A minibinder for a putative enzyme related to lactoylglutathione lyase

The target is a putative enzyme related to lactoylglutathione lyase, from Actinomycetes.

Target sequence: MNVFIPVEDVGKAIEFYGLPVRFRDGDRFALLEGGIGLAGPDEHLTGSTAVCLKTEDLARAVQDLLDRGGALVRGPEAGPHETRAVLRDPSGNLFVLYSPGGSR

Starting binder sequence: MEREVELDDGRKVRVRLRRFEPGDEILYIVKLEVNGEVPGAAFIDEDSLEEDLKEFANQVASQ

The predicted pose of the binder on its target:
């Protein structure tokens, strides 16, 4: 199950997240690899569930997303099973990046 | 198409489903509809539709 998040522009969100596109319907929505769905304004999504995205290299992924217009909200912080960071995308959605403990 | 989903707490919610066949997969776009709003939406694989639909509805309704 892959939840949608509301974005201001599907094409720009695809560029921000940098994940391969499994399926896209114009500016209405897209499904990306990694389990994220993007819903454009015409889908009228009024809420979202926080999305968690896995990465093998958290520090690099955080830097890449900052360079592409994201904002770091919390972390990176190490936990007992993973390291994680909370970011905000250009549309204002919070999401979590994580690297499992013992990554790689 | 629309369905009514019974939550774990006995409440019933309405969902809208739209079927896709991208390539050789069958997926559903699901929107939870509450009082004219769409507080959540998801892609759900056909193979797990009934179980994931219930999980999705409970998850969104508990927010």
């Amino acid at each position: 199950m892959n939840v949608f998040i509301p974005v201001e522009d599907v094409g720009k969100a695809i560029e921000f997240y940098g994940l391969p596109v499994r399926f896209r319907d114009g500016d209405r929505f897209a499904l990306l690899e990694g389990g994220i769905g993007l819903a454009g304004p015409d889908e009228h999504l009024t809420g979202s569930t926080a999305v968690c995205l896995k990465t093998e290299d958290l520090a690099r992924a955080v830097q890449d997303l900052l360079d592409r217009g994201g904002a770091l909200v919390r972390g990176p912080e190490a936990g007992p099973h993973e390291t994680r960071a909370v970011l905000r995308d250009p549309s204002g959605n919070l999401f979590v990046l994580y690297s499992p403990g013992g990554s790689r | 198409m629309e369905r009514e989903v019974e939550l774990d707490d006995g409440r019933k919610v309405r969902v809208r489903l739209r079927r896709f066949e991208p390539g050789d997969e069958i997926l559903y776009i699901v929107k939870l509809e509450v009082n004219g709003e769409v507080p959540g939406a998801a892609f759900i694989d056909e193979d797990s539709l009934e179980e994931d639909l219930k999980e999705f509805a409970n998850q969104v309704a508990s927010q």

All structures and effects described here are computed predictions, and none has been confirmed by experiment.

The first mutant of the binder carries p.Ala41Arg, and predicted affinity falls. Ala41, in the binder's fourth strand, lies against target Phe4 and shares a backbone hydrogen bond with it. With arginine, the complex cannot be modelled reliably. A long, charged side chain may be a poor neighbor for the aromatic ring. The starting design remains the running best.

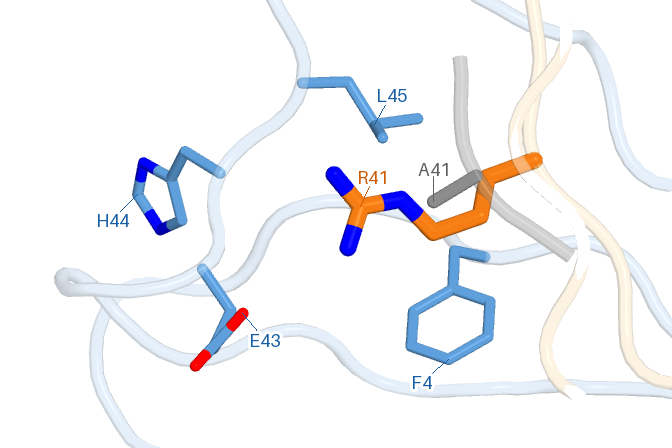
The p.Ala41Arg site, with the old side chain in gray, the new one in orange and target Phe4, Glu43, His44 and Leu45 in blue. Dashes in these pictures mark polar contacts in a single prediction; the text follows the consensus of the predictions, so the two can differ.

With p.Gln59Asn, in the binder's helix, predicted affinity is essentially unchanged. Glutamine only grazes target Met1 and Thr49, and the shorter asparagine makes no consistent contact, so there seems little to lose. Gln59 stays.

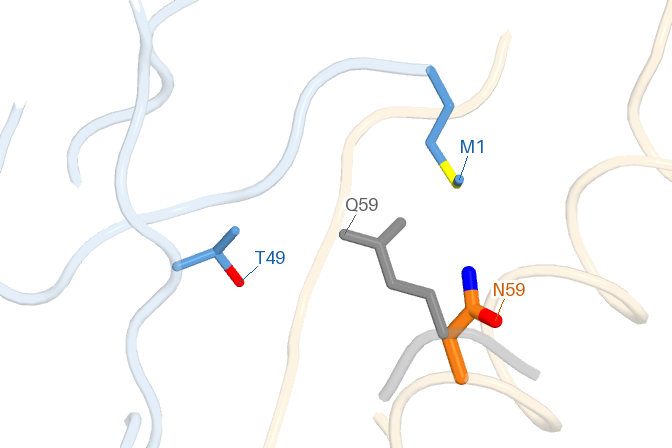
The p.Gln59Asn substitution with target Met1 and Thr49.

The substitution p.Ile44Met, in the fourth strand, has a positive predicted effect. Isoleucine rests against target Met1, whereas methionine finds no steady partner in this model, and binder Ala42 and Asp52 also lose touch with Met1. Elsewhere, binder Phe20 reaches target Leu31, and binder Phe43 gains a contact with target Ile36 and a backbone hydrogen bond to target Asn2. The unbranched side chain may help indirectly, by letting its neighbors settle. This mutant becomes the running best.

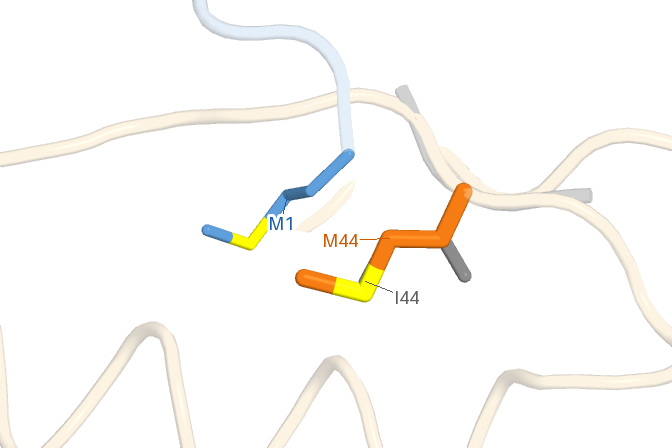
The p.Ile44Met substitution with target Met1.

When p.Glu25Arg and p.Lys31Arg are combined, predicted affinity falls sharply. Glu25, in a binder loop, forms a salt bridge with target Arg22. Lys31, in the third strand, forms one with target Glu43 and hydrogen bonds to its backbone. The mutant yields no trustworthy arrangement and is discarded. Charge reversal beside Arg22 is a plausible cause, but the pair does not separate the two effects.

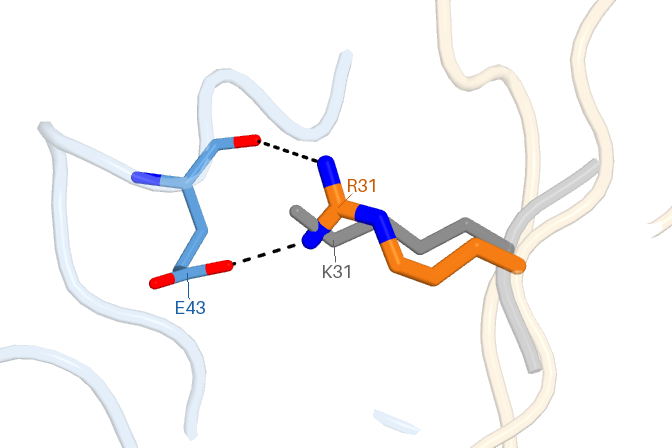
The p.Lys31Arg substitution of the pair, with target Glu43.

For p.Val38Leu, in the loop before the fourth strand, the predicted effect is negative. Valine sits against target Leu45 while its backbone hydrogen bonds to target Thr46. Leucine keeps these interactions and adds target His44, and binder Glu37 and Ala41 gain contacts with the same target loop. However, binder Phe43 loses its recently gained bond to target Asn2. Extra bulk may shift the binder at the expense of the fit elsewhere.

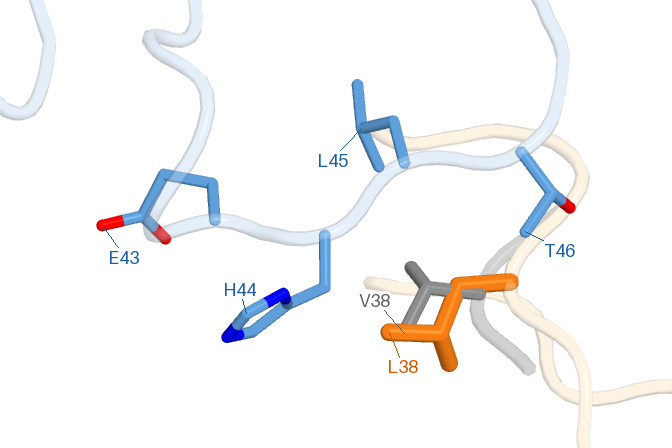
The p.Val38Leu substitution with target Glu43, His44, Leu45 and Thr46.

Together, p.Phe20Tyr and p.Val38Thr leave predicted affinity about level. In the second strand, tyrosine keeps the contact with target Phe23 and trades target Leu31 for Phe29. Threonine, branched and sized like valine, preserves the interactions with target Leu45 and Thr46, although binder Phe43 again loses its extra bond to target Asn2. Both shapes seem tolerated, unless opposing effects cancel. Neither substitution is retained.

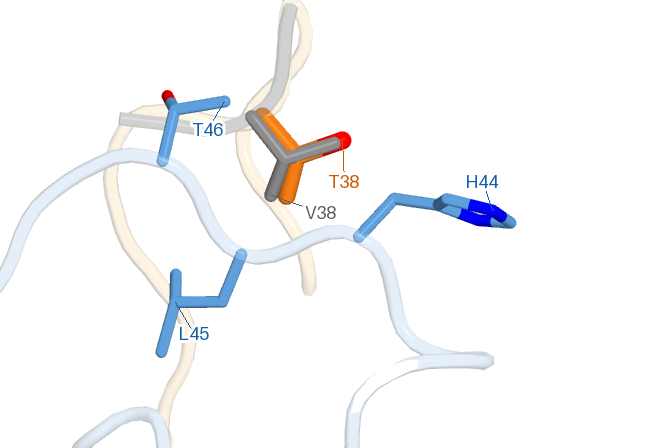
The p.Val38Thr substitution with target His44, Leu45 and Thr46.

The predicted effect of p.Val38Gly is strongly negative. Glycine removes the side chain that meets target Leu45, and no dependable model of the complex emerges. Its flexibility may also loosen the backbone that bonds to target Thr46. Taken with leucine and threonine, this suggests that the position suits a compact, branched residue.

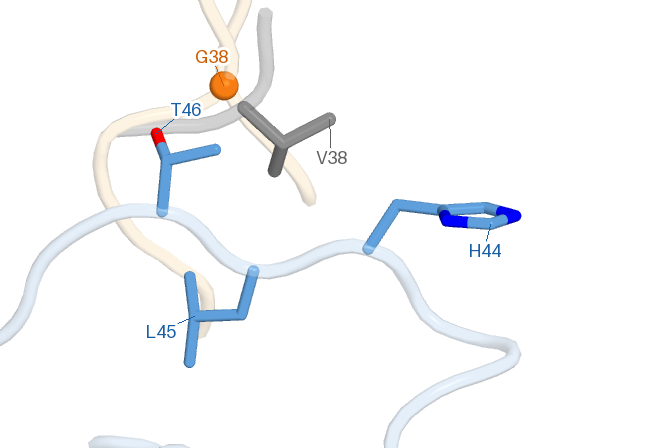
The p.Val38Gly mutant overlaid on the earlier design's pose, with target His44, Leu45 and Thr46.

With p.Glu25Arg alone, predicted affinity falls steeply. The salt bridge to target Arg22 gives way to two neighboring positive charges. Binder Arg18 gains a salt bridge with target Asp25 and binder Met44 reaches target Met1, but the contacts that arrived with p.Ile44Met disappear. Repulsion is a likely cause, and this substitution could by itself account for the fall seen when it accompanies p.Lys31Arg.

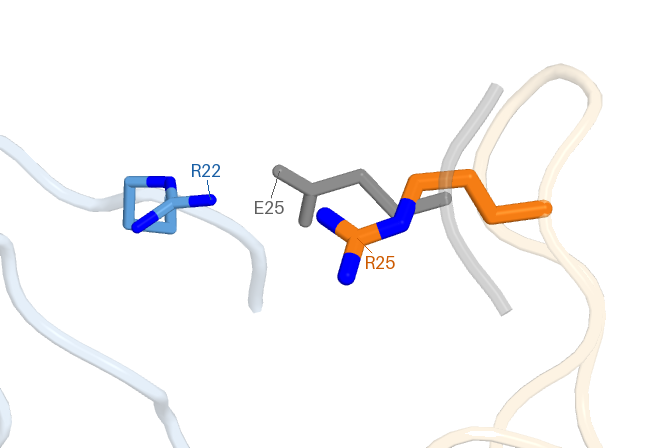
The p.Glu25Arg substitution with target Arg22.

The next mutant carries p.Ala41Met, and predicted affinity rises. Methionine keeps alanine's backbone hydrogen bond and contact with target Phe4, then extends to target Ala39, Glu43 and Leu45. It appears to fill a largely nonpolar space that alanine leaves open and that charged arginine would suit poorly. Met41 joins Met44 in the running best.

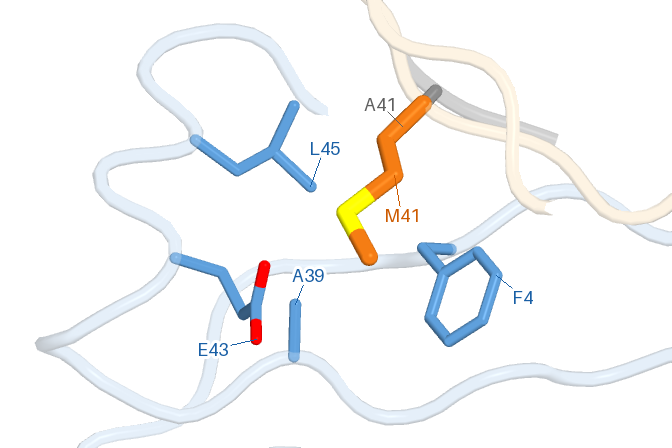
The p.Ala41Met substitution with target Phe4, Ala39, Glu43 and Leu45.

The predicted effect of p.Glu25Gln is neutral. A hydrogen bond to target Arg22 replaces the salt bridge, suggesting that an uncharged polar partner serves about as well as a negative one. The running best keeps Glu25.

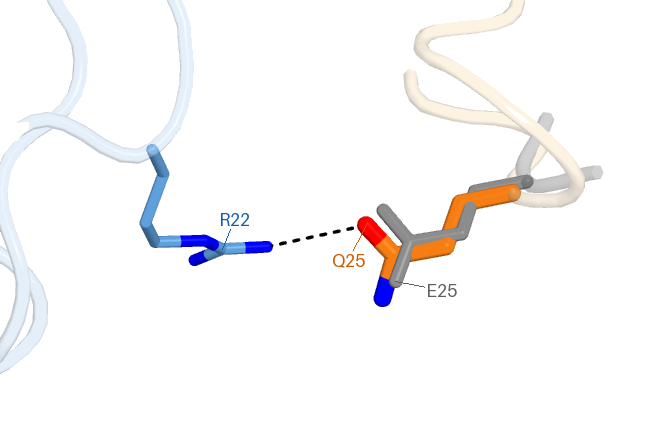
The p.Glu25Gln substitution with target Arg22.

On pairing p.Ile29Lys with p.Phe43Met, predicted affinity rises sharply. In the third strand, lysine retains isoleucine's contact with target Phe29 and adds a salt bridge to target Glu43, although both it and binder Lys31 lie near the positive target Arg28. In the fourth strand, methionine keeps the backbone bond to target Asn2 and the contacts with target Phe4 and Leu31, and also meets target Phe23 and Phe29. The new charge pair and a flexible chain among aromatic rings may both help, but their shares cannot be told apart here. Both substitutions enter the running best.

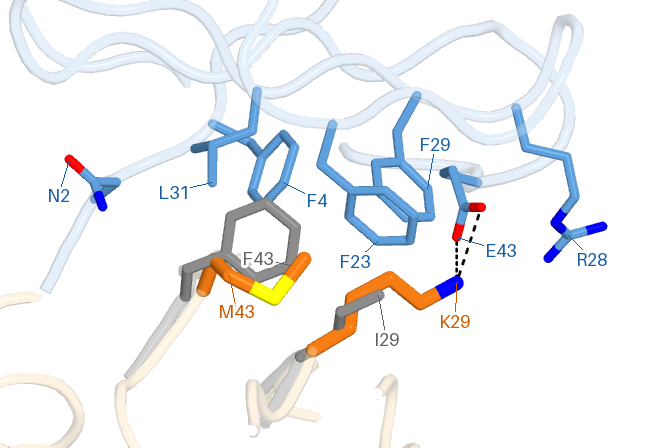
The p.Ile29Lys and p.Phe43Met substitutions with target Asn2, Phe4, Phe23, Arg28, Phe29, Leu31 and Glu43.

Made on its own, p.Lys31Arg has a negative predicted effect. Arginine preserves the salt bridge to target Glu43 and the hydrogen bond to its backbone, but no longer nestles against that residue. Binder Met43 also loses target Phe23. Since the charge is the same, the broad guanidinium group probably fits less well than lysine's small amino group.

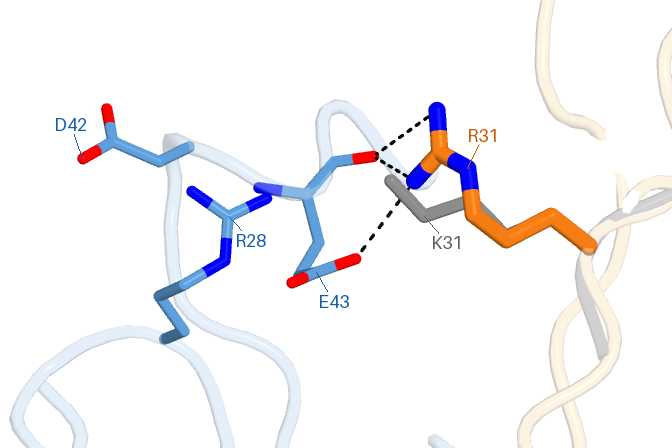
The p.Lys31Arg substitution with target Arg28, Asp42 and Glu43.

Two helix substitutions, p.Phe56Leu and p.Gln59Met, come together, and predicted affinity falls. Phe56 covers target Met1 and Val3, whereas leucine only brushes Met1. Met59 gains a contact with target Thr49, while binder Met43 parts from target Phe23. Losing the aromatic ring may outweigh the new contact, though neither substitution is isolated.

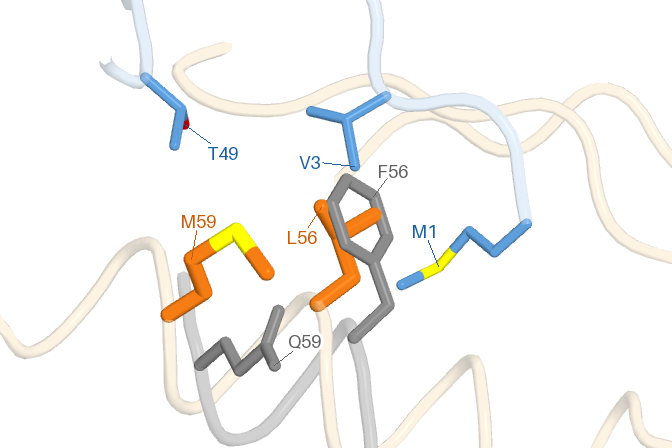
The p.Phe56Leu and p.Gln59Met substitutions with target Met1, Val3 and Thr49.

For p.Met44Phe, the predicted effect is negative. In the running best, Met44 lies against target Met1, and phenylalanine does the same. However, binder Asp52 and Glu55 lose their contacts with Met1, and binder Met43 loses target Phe23. The rigid ring may disturb how the target's first residue sits against the binder's helix.

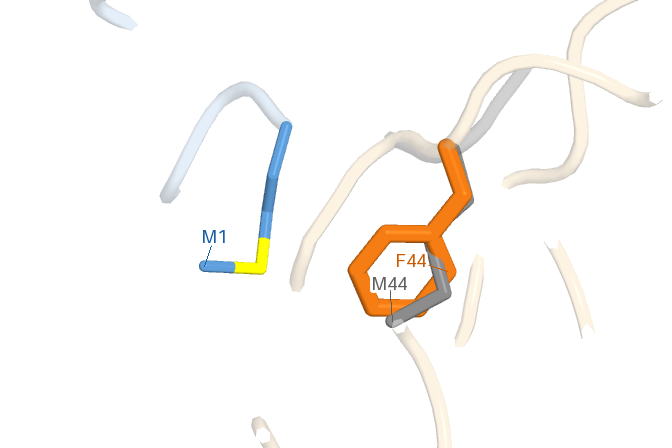
The p.Met44Phe substitution with target Met1.

With p.Lys29Trp and p.Ala42Lys, predicted affinity falls a long way. Tryptophan touches target Phe4, Phe29 and Glu43 but cannot form lysine's salt bridge. Lys42, in the fourth strand, leans on target Met1 and Val3, where alanine makes only glancing contacts. Meanwhile, binder Met43 loses target Phe23 and Phe29. The missing charge pair, crowding by either larger residue, or both could be responsible.

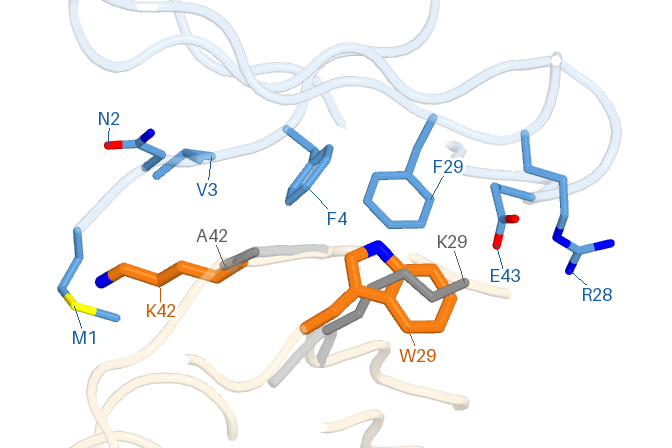
The p.Lys29Trp and p.Ala42Lys substitutions with target Met1, Val3, Phe4, Phe29 and Glu43.

The substitution p.Met44Trp has a strongly negative predicted effect. Tryptophan still meets target Met1, and new contacts appear elsewhere, including binder Leu27 with target Phe23. As with phenylalanine, though, binder Asp52 loses target Met1 and binder Met43 loses target Phe23. The larger ring costs more, which suggests limited room at this position.

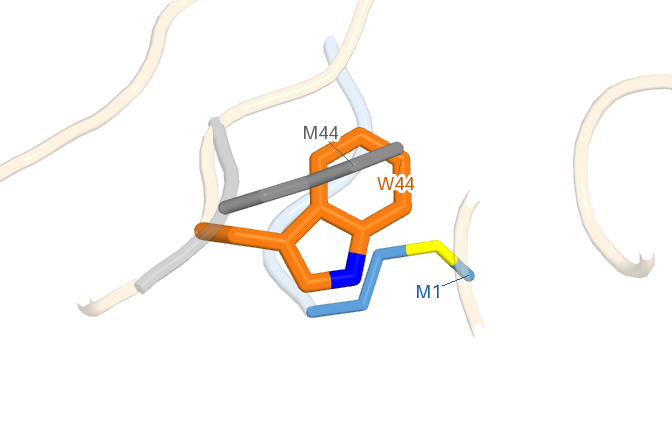
The p.Met44Trp substitution with target Met1.

When p.Gly40Leu and p.Asp45Tyr are placed in the fourth strand, predicted affinity falls sharply. Glycine skims target Leu45, and leucine makes only faint contacts with target Val3, Leu45 and Thr49. Tyrosine hydrogen bonds to target Arg22, where aspartate has no steady partner. Binder Phe56 loses target Val3, which binder Ala42 now touches, and binder Met43 loses target Phe23. These modest shifts do not clearly explain so large a fall.

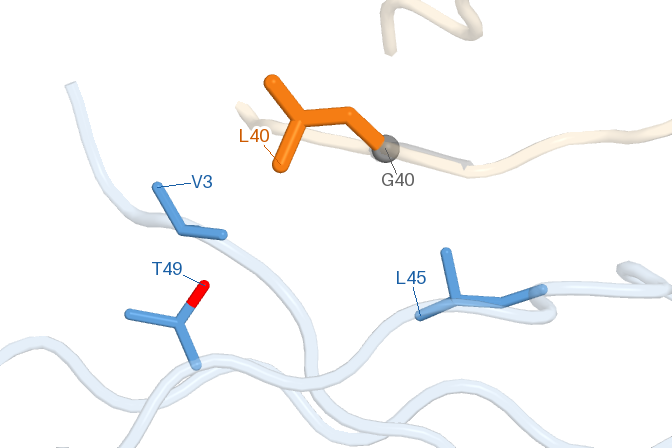
The p.Gly40Leu substitution with target Val3, Leu45 and Thr49.

Combining p.Glu25Arg with p.Phe56Leu gives a negative predicted effect. Arg25 forfeits the salt bridge to target Arg22 and finds no lasting contact, while Leu56 loses target Val3 and scarcely reaches target Met1. Either loss could contribute. The fall is smaller than for p.Glu25Arg alone in an earlier design, perhaps because the arginine here stays clear of Arg22.

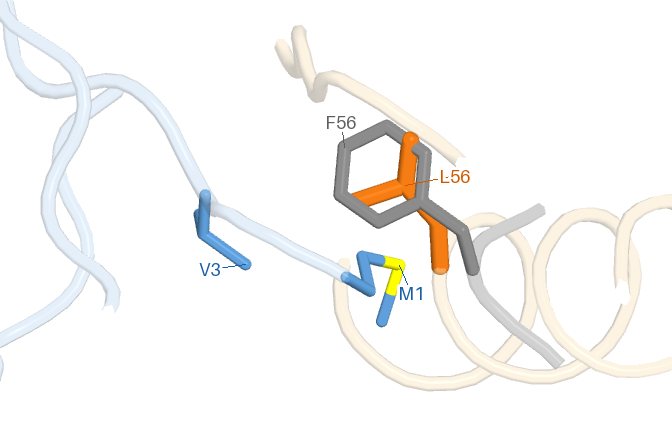
The p.Phe56Leu substitution with target Met1 and Val3.

With the reversion p.Met43Phe, predicted affinity falls steeply. Phenylalanine keeps the backbone bond to target Asn2 and touches the same target residues, Phe4, Phe23, Phe29 and Leu31, so its partners do not explain the difference. Methionine may simply adapt better to their shape. This mutant shows that Met43 matters to the prediction when binder Lys29 is present, while the lysine's own share remains untested.

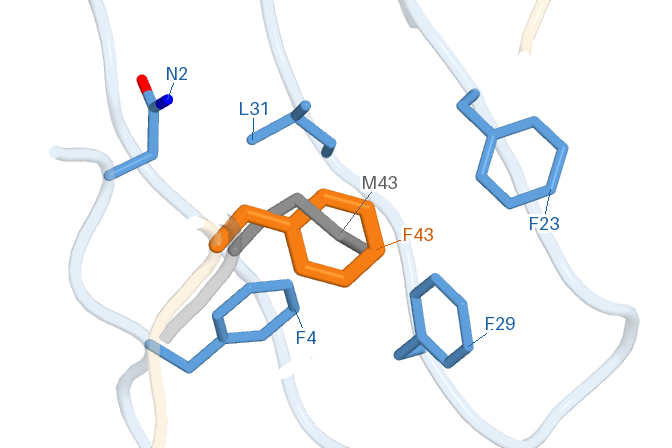
The p.Met43Phe substitution with target Asn2, Phe4, Phe23, Phe29 and Leu31.

The best design overall carries p.Ile29Lys, p.Ala41Met, p.Phe43Met and p.Ile44Met. Its predicted affinity is far above that of the starting design, and its interface is modelled with confidence.

Final binder sequence: MEREVELDDGRKVRVRLRRFEPGDEILYKVKLEVNGEVPGMAMMDEDSLEEDLKEFANQVASQ

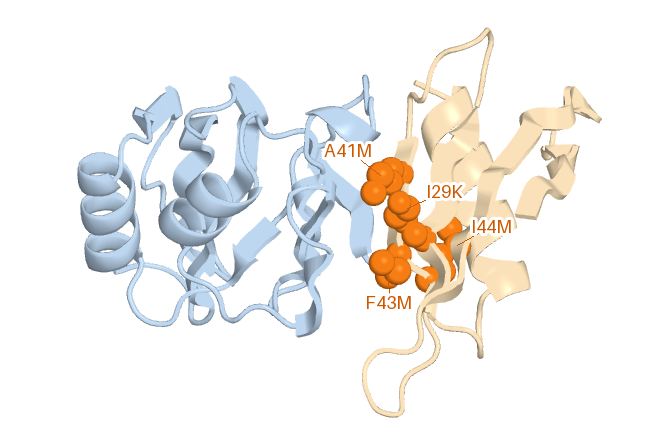
The whole final complex, with the target in pale blue, the binder in pale orange and the side chains that differ from the start as orange spheres.

The predictions favor a binder whose fourth strand pairs with the backbone of target Asn2 and Phe4 and presents flexible, nonpolar side chains. Methionine is preferred at binder position 41, reaching target Phe4, Ala39 and Leu45, at 43, among target Phe4, Phe23, Phe29 and Leu31, and at 44, beside target Met1. Around this strand, the favored design has a compact, branched residue at 38 against target Leu45, an aromatic ring at 20 against target Phe23, and phenylalanine at 56 over target Met1 and Val3. Lysines at 29 and 31 face target Glu43, and glutamate or glutamine at 25 faces target Arg22. The evidence for positions 20, 29 and 56 comes only from paired substitutions.

The predictions disfavor arginine at binder positions 25, 31 and 41, glycine or leucine at 38, phenylalanine at 43 alongside Lys29, and large aromatic rings at 44. Added contacts alone do not ensure higher predicted affinity, and the target appears to favor side chains that fill the available space without displacing their neighbors.